# Editing a minibinder against a Poribacteria glycosyltransferase

The surface covered by this minibinder consisted of an exposed β-strand edge and the helices and loops beside it. The strand offered backbone hydrogen bonds, while the surrounding side chains mixed hydrophobic patches with charges. The target was a glycosyltransferase family 2 protein from a Poribacteria bacterium, and the sequence may represent just one domain of it.

Target sequence: MIPVDVLTVLGPGRTIREPVLSALKNQGDVALEHYVIKGPLRLPREGRFDAIVRARNRAKQLGTAHYAMFLDDDIVLPPRGIEKLVLALIFNPRYAAIGIDYQGLAQPSSWAVHVAMRAVLFIRPILERIHFRTEPGTCECLCCCEDIRRMGYCIDYLPGLRAEHLKWL

Starting binder, 63 residues: MRDRDQQIDDEAAVTAVARALGLDPDSPRNRRRVRAAVIVSRDPNSLTVRFPDEGLEIEMLRV

Backbone model:
């Protein structure tokens, strides 16, 4: 079984939805440790997005596995989803990270500019070199993708793999 | 709601908590962060640690 650390940033007052937890039990030949960052509460002088960025930078420090996955509390992975992402990274060494599309944004013939951090698997040596950040008008996900590509690595969604984004109702 | 927190008050406890969270236990920064934290809950399959100075908690769960 291949070790993978799953990292969930869970906003204040939220809980991880049960289908998300159930899906984690069916991810194939992977051994999962799940780390949940609860919060973050805004510190003095922080803007709303600064707290989220601080939490992502803390989360990336957790665990010892070579593969680390950010997974939000409302994303239901398909069966063997994490295993498929691990295999994709193994066979594509130019990739620092690979995400699972949950909105239909990935297309087989196009390169994604923005890979959301709601469901994305990293190789840890590259993740350790990334500092999550925001800029005016730019989310931390896009900044991360830009920084990965400036380092000479690829990041994209895995074609043909889809997760379910649980909606409010 | 949470029960009363457990302090992390000796070096062996600091090392054990750091290891459980996959942090380098020999890092002075990690040891300092863990000393400033408290254990919220612990059982054989999970550990929850609050870091008040960082405004967050970290929960490790075996899957």
């Amino acid at each position: 079984m291949i070790p993978v650390d799953v990292l969930t940033v869970l906003g204040p007052g939220r809980t991880i939805r049960e289908p998300v937890l159930s899906a984690l039990k069916n991810q194939g030949d992977v051994a999962l440790e799940h780390y949940v960052i609860k919060g973050p509460l805004r510190l003095p002088r922080e803007g709303r997005f600064d707290a989220i960025v601080r939490a992502r930078n803390r989360a990336k420090q957790l665990g010892t596995a070579h593969y680390a996955m950010f997974l939000d509390d409302d994303i239901v992975l398909p069966p063997r989803g994490i295993e498929k992402l691990v295999l994709a990274l193994i066979f594509n060494p130019r990739y620092a990270a690979i995400g699972i599309d949950y909105q239909g944004l990935a297309q087989p013939s196009s390169w994604a500019v923005h890979v959301a951090m709601r469901a994305v698997l990293f190789i840890r040596p590259i993740l350790e070199r990334i500092h999550f950040r925001t800029e005016p008008g730019t989310c931390e996900c896009l900044c991360c993708c830009e920084d990965i590509r400036r380092m000479g690595y690829c990041i994209d969604y895995l074609p043909g793999l889809r997760a379910e984004h649980l909606k409010w109702l | 709601m949470r029960d009363r927190d457990q302090q992390i008050d000796d070096e062996a406890a600091v090392t054990a908590v750091a290891r459980a969270l996959g942090l380098d236990p020999d890092s002075p920064r990690n040891r300092r962060r863990v000393r400033a934290a408290v254990i919220v809950s612990r059982d054989p399959n999970s550990l929850t640690v609050r870091f008040p100075d960082e405004g967050l908690e970290i929960e490790m769960l075996r899957v």

All structures and changes in binding described here were computed, and none was measured.

In the starting design, the binder's third strand ran along the target's edge, with binder G55, E57, E59 and L61 making backbone hydrogen bonds to target L41, K38, V36 and H34, respectively. Binder L56 and I58 rested against target I37, and binder E54 formed a salt bridge with target R58. Each variant was compared with the baseline, meaning the best design up to that point.

## Variant 1: M60Q

M60Q gave a better predicted binder. In the binder's third strand, methionine had lain against target Y35. Glutamine, similar in length but tipped with an amide, kept that contact and added a hydrogen bond to target E33, so it probably suited this partly polar spot. Nearby, binder L61 gained packing against target H34 and V36, while binder R62 lost its salt bridge to E33. This variant became the baseline.

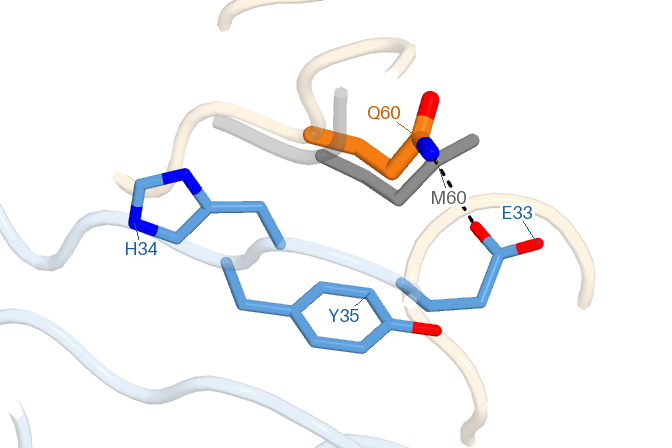
M60Q, with the old side chain in gray, the new one in orange, and target E33, H34 and Y35 in blue. Each close-up shows one of several predicted models, with close polar atoms joined by dashes; only those that persist from model to model count as bonds in the text.

## Variant 2: F51L

With F51L, the design was a much poorer predicted binder. The phenylalanine, in the binder's second strand, had only grazed target R58, and the variant could not be placed reliably on the target. So slight a contact did not explain the loss, although the ring may have supported the binder's own fold. F51 stayed.

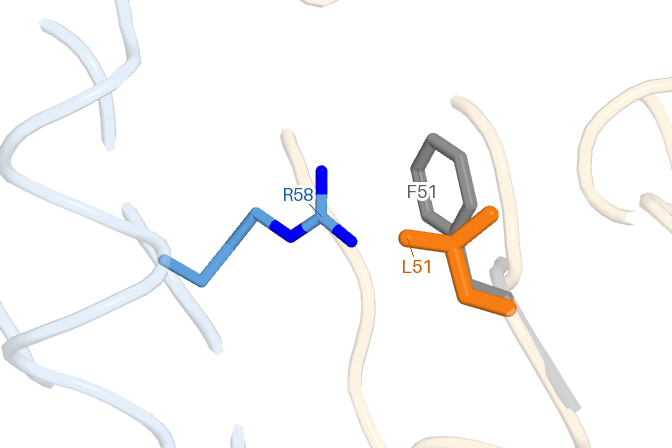
F51L beside target R58.

## Variant 3: E54F+I58R

E54F+I58R produced a far poorer predicted binder and was dropped. Binder E54, in a loop, had made a salt bridge with target R58 and a backbone hydrogen bond to target R54. Binder I58, in the third strand, had nestled among target I37, R58 and L62. No dependable complex emerged. Removing a negative charge and adding a positive one near target arginines was plausibly unfavorable, but the edits' effects could not be separated.

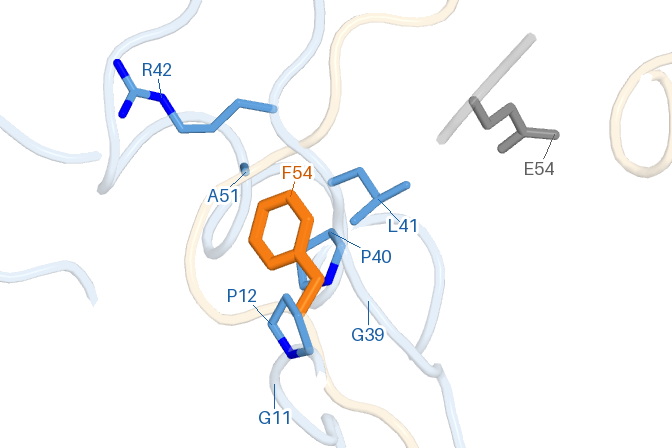
E54F laid onto the earlier design's pose, with nearby target residues including G39, P40, L41 and R42.

## Variant 4: A20M+L56M

The pair A20M+L56M made a much poorer predicted binder. Binder A20, in the first helix, had scarcely reached target Y35, whereas L56 in the third strand had leaned on target I37 and R58. The longer methionines may have fitted badly, but the variant's position was too uncertain to show this. Neither was kept.

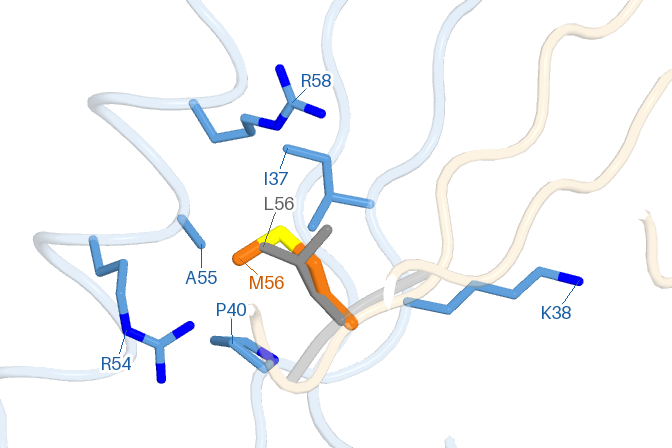
L56M among target residues including I37, R54 and R58.

## Variant 5: T15D

T15D left the design about equally good as a predicted binder. Neither threonine nor aspartate at this site in the binder's first helix made lasting contact with the target, consistent with the added charge mattering little. The baseline did not change.

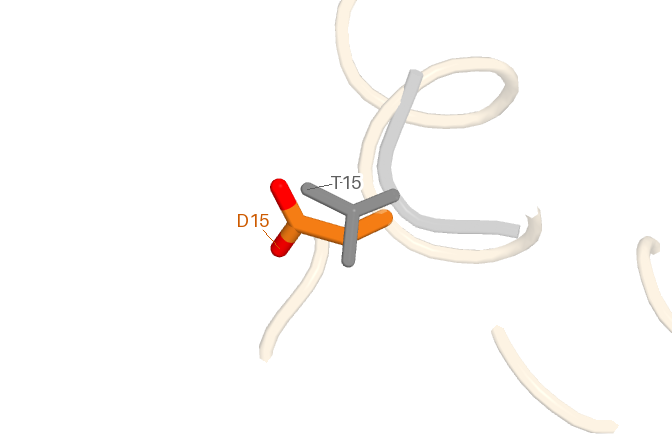
T15D, with no target residue close enough to be drawn.

## Variant 6: L56Y

The L56Y variant was a far poorer predicted binder. Binder L56 had fitted against target I37 and R58, and with tyrosine there was no trustworthy bound arrangement. Because this edit came alone, it suggested that the site suited a compact aliphatic side chain better than a bulky ring with a hydroxyl. Leucine was retained.

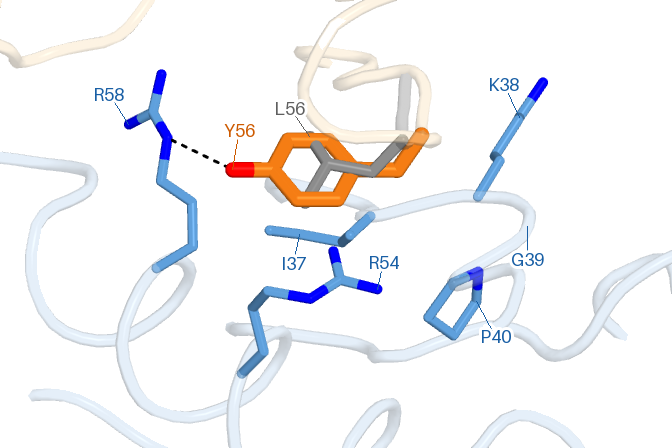
L56Y with target I37, K38, G39, P40, R54 and R58.

## Variant 7: V63L

V63L resulted in a much poorer predicted binder and was discarded. The binder's terminal valine had tucked against target L24, L32 and H34, but the leucine variant's placement was unresolved. Leucine is also hydrophobic, yet it is longer and branches farther from the backbone, so shape may have mattered at this patch.

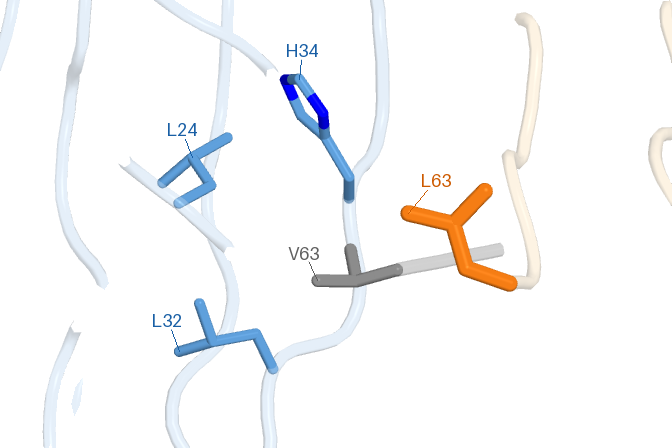
V63L near target L24, L32 and H34.

## Variant 8: E59L

After E59L, the design was a far poorer predicted binder. Binder E59, in the third strand, had paired with the backbone of target V36 while its side chain lay along target K38 and formed a salt bridge. Leucine could not supply that charge, though without a reliable complex the cause remained uncertain. The edit was not kept.

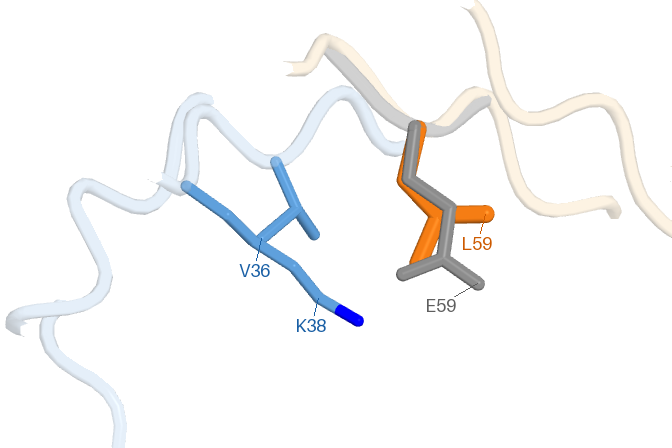
E59L next to target V36 and K38.

## Variant 9: E54F+L61S

Combining E54F+L61S gave a much poorer predicted binder. The edits removed the loop carboxylate that had paired with target R58 and the strand leucine that had covered target H34 and V36. No convincing bound position was found. Either loss could have contributed, and the baseline stood.

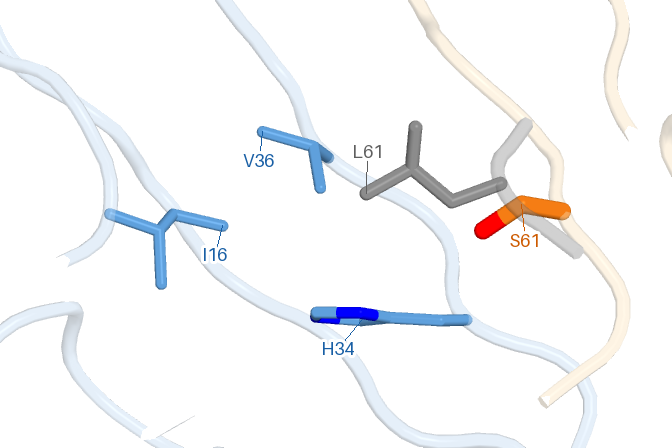
L61S with target I16, H34 and V36.

## Variant 10: E59A

E59A made the design a poorer predicted binder. Alanine preserved the backbone hydrogen bond to target V36 but gave up the packing and salt bridge with target K38. Binder E57 took over both interactions, apparently without fully compensating. Binder L21 also lost its backbone bond to target G63, and binder E54 its packing against target R58. Alanine was not carried forward.

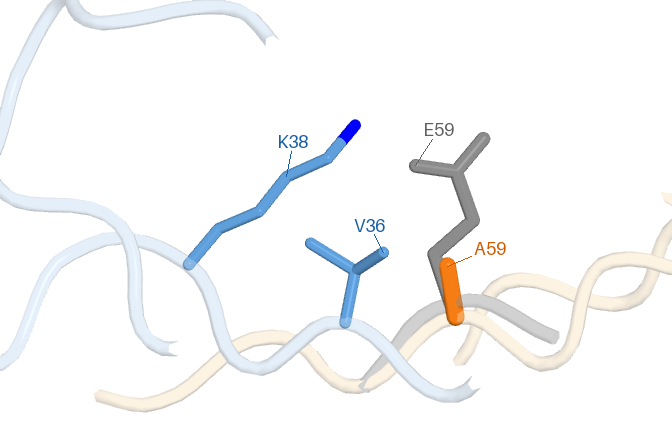
E59A beside target V36 and K38.

## Variant 11: E59V+L61T

E59V+L61T yielded a better predicted binder. Both strand positions kept their backbone bonds, to target V36 and H34 respectively, although the old side-chain contacts with target K38, H34 and V36 disappeared. Binder R62 now lay against target E33 and regained its salt bridge, and binder V63 reached target K25. Binder I58 lost its packing against target R58.

Valine and threonine branch at the β-carbon and favor extended strands, so they may have steadied the pairing. That would fit the poorer results with leucine and alanine at position 59, but neither new edit was tested alone. The salt bridge from that position was evidently dispensable in this combination. Both edits joined M60Q in the baseline.

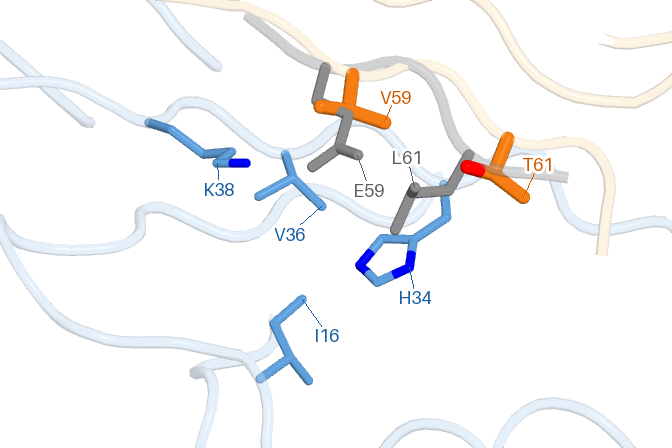
E59V+L61T with target I16, H34, V36 and K38.

## Variant 12: R33E+T61I

R33E+T61I was a much poorer predicted binder than the new baseline. Binder R33, in the second helix, had hydrogen-bonded to target Q61 and rested against target R58 despite their like charges. Glutamate offered the complementary charge but made no persistent contact. Binder I61 kept the backbone bond to target H34, while binder R62 lost its packing against target E33. Losing the arginine's contacts was a plausible cause, though isoleucine may have contributed. Both edits were dropped.

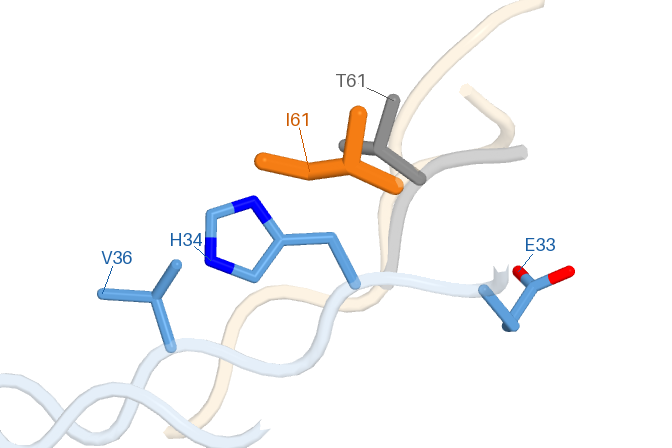
T61I near target E33, H34 and V36.

## Variant 13: E54Y

E54Y led to a far poorer predicted binder and was set aside. The binder loop traded its salt bridge with target R58 for a glancing contact with target P40. Binder R33 also lost its hydrogen bond to target Q61 and its closeness to R58, and binder L56 came away from target I37. The glutamate may therefore have helped position neighboring parts of the interface.

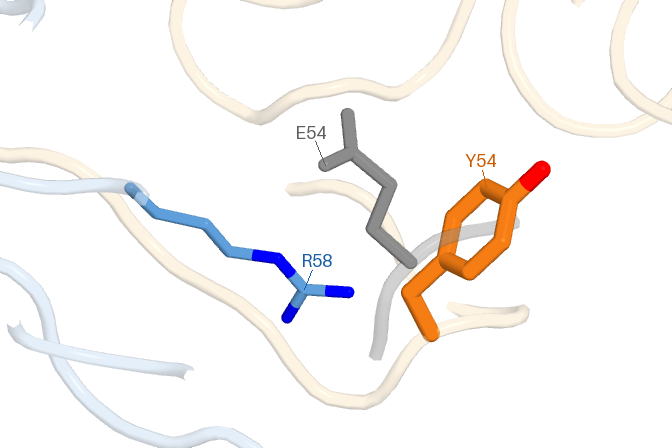
E54Y beside target R58.

## Variant 14: L21W+E57F

With L21W+E57F came a much poorer predicted binder. Binder L21, in the first helix, had bonded to the backbone of target G63, and E57 in the third strand had held target K38 through both backbone pairing and a salt bridge. The variant had no well-defined placement. Added aromatic bulk or the lost charge could have been responsible, and neither edit was retained.

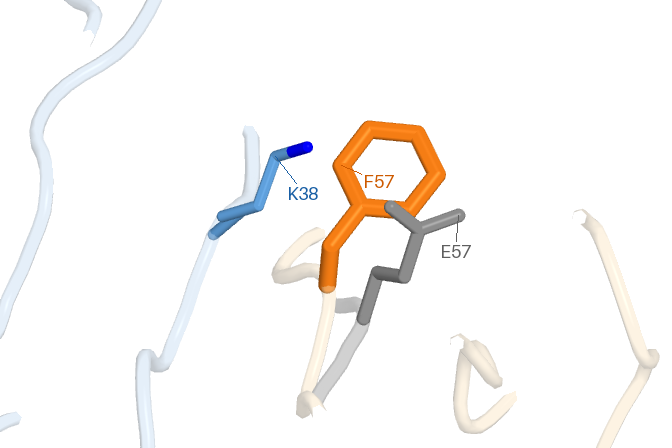
E57F laid onto the earlier design's pose, next to target K38.

## Variant 15: E54R

E54R turned the baseline into a far poorer predicted binder. The salt bridge with target R58 gave way to neighboring positive charges, and binder L56 again lost its packing against target I37, although binder E57 gained some against target K38. Together with E54Y, this pointed to the value of a negative charge in this binder loop. Glutamate stayed.

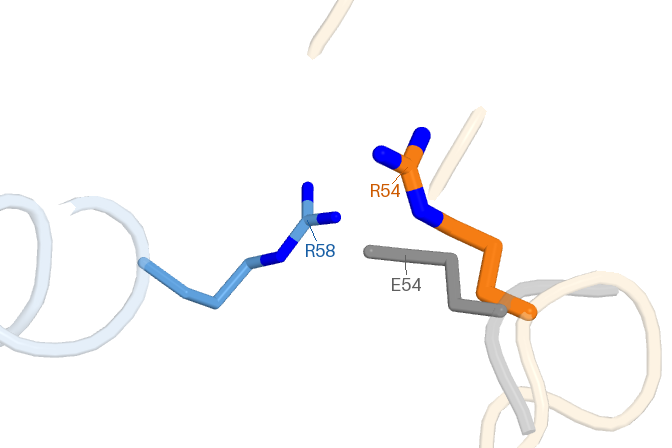
E54R with target R58.

## Variant 16: A16E

The A16E variant was a better predicted binder. Neither alanine nor glutamate at this position in the binder's first helix touched the target consistently, so the contacts did not explain the gain. An effect on the helix or on overall charge was possible. The edit entered the baseline.

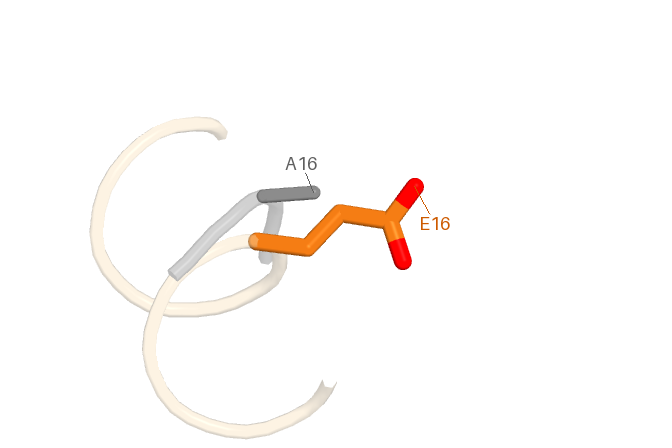
A16E, with no target residue near enough to be shown.

## Variant 17: G22R+L23E

G22R+L23E gave a much poorer predicted binder and was not adopted. In the loop after the binder's first helix, G22 had brushed target Y35 and the stretch from Q61 to T64, while L23 had rested on Q61. Neither replacement held a stable contact, and binder E54 lost its packing against target R58. Charged side chains may have disrupted a close-fitting turn, though neither edit was isolated.

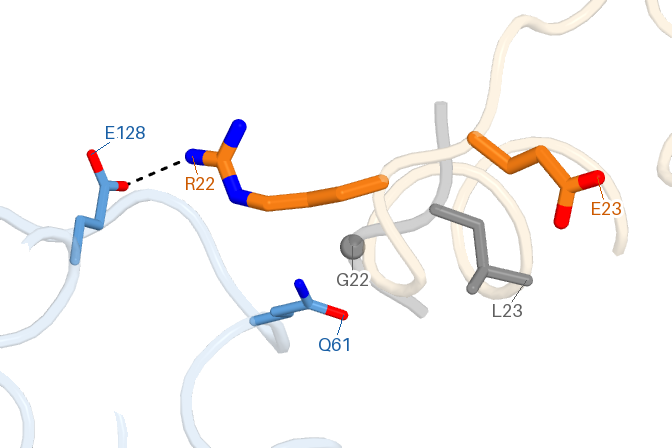
G22R+L23E, with the old binder laid onto the new pose and target Q61 and E128 drawn.

## The resulting design

The best design overall carried A16E+E59V+M60Q+L61T and was a far better predicted binder than the start, with a confidently modelled interface.

Final sequence: MRDRDQQIDDEAAVTEVARALGLDPDSPRNRRRVRAAVIVSRDPNSLTVRFPDEGLEIVQTRV

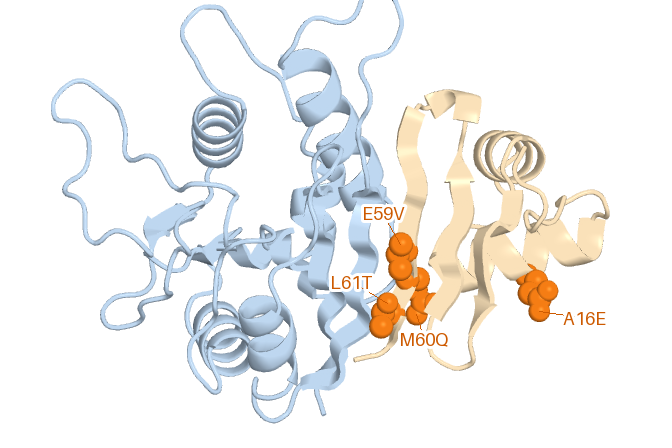
The whole final complex, with the target in pale blue, the binder in pale orange, and side chains that differ from the start as orange spheres.

## What this target wanted from a binder

The predictions favored a strand paired along the target's exposed edge, with backbone bonds from binder positions 55, 57, 59, 61 and 63. Valine at 59 and threonine at 61 were favored as a pair. Binder Q60 supplied an amide for target E33 while covering Y35, and binder R62 supplied a positive charge for the same glutamate.

Around that strand, the preferred design placed aliphatic side chains on the target: binder L56 against I37 and R58, binder I58 against L62, and binder V63 against L24, K25 and L32. It also kept acidic binder E54 opposite target R58, and binder L23 and R33 against target Q61.

The clearest things to avoid, judging from single edits, were tyrosine or arginine at binder position 54, tyrosine at 56, leucine at 51, 59 or 63 and, less severely, alanine at 59. Evidence for preserving binder residues 20 to 23, R33, E57 and I58 was less direct, because they changed only in paired edits. Away from the interface, the predictions favored glutamate at binder position 16, for reasons the contacts did not reveal.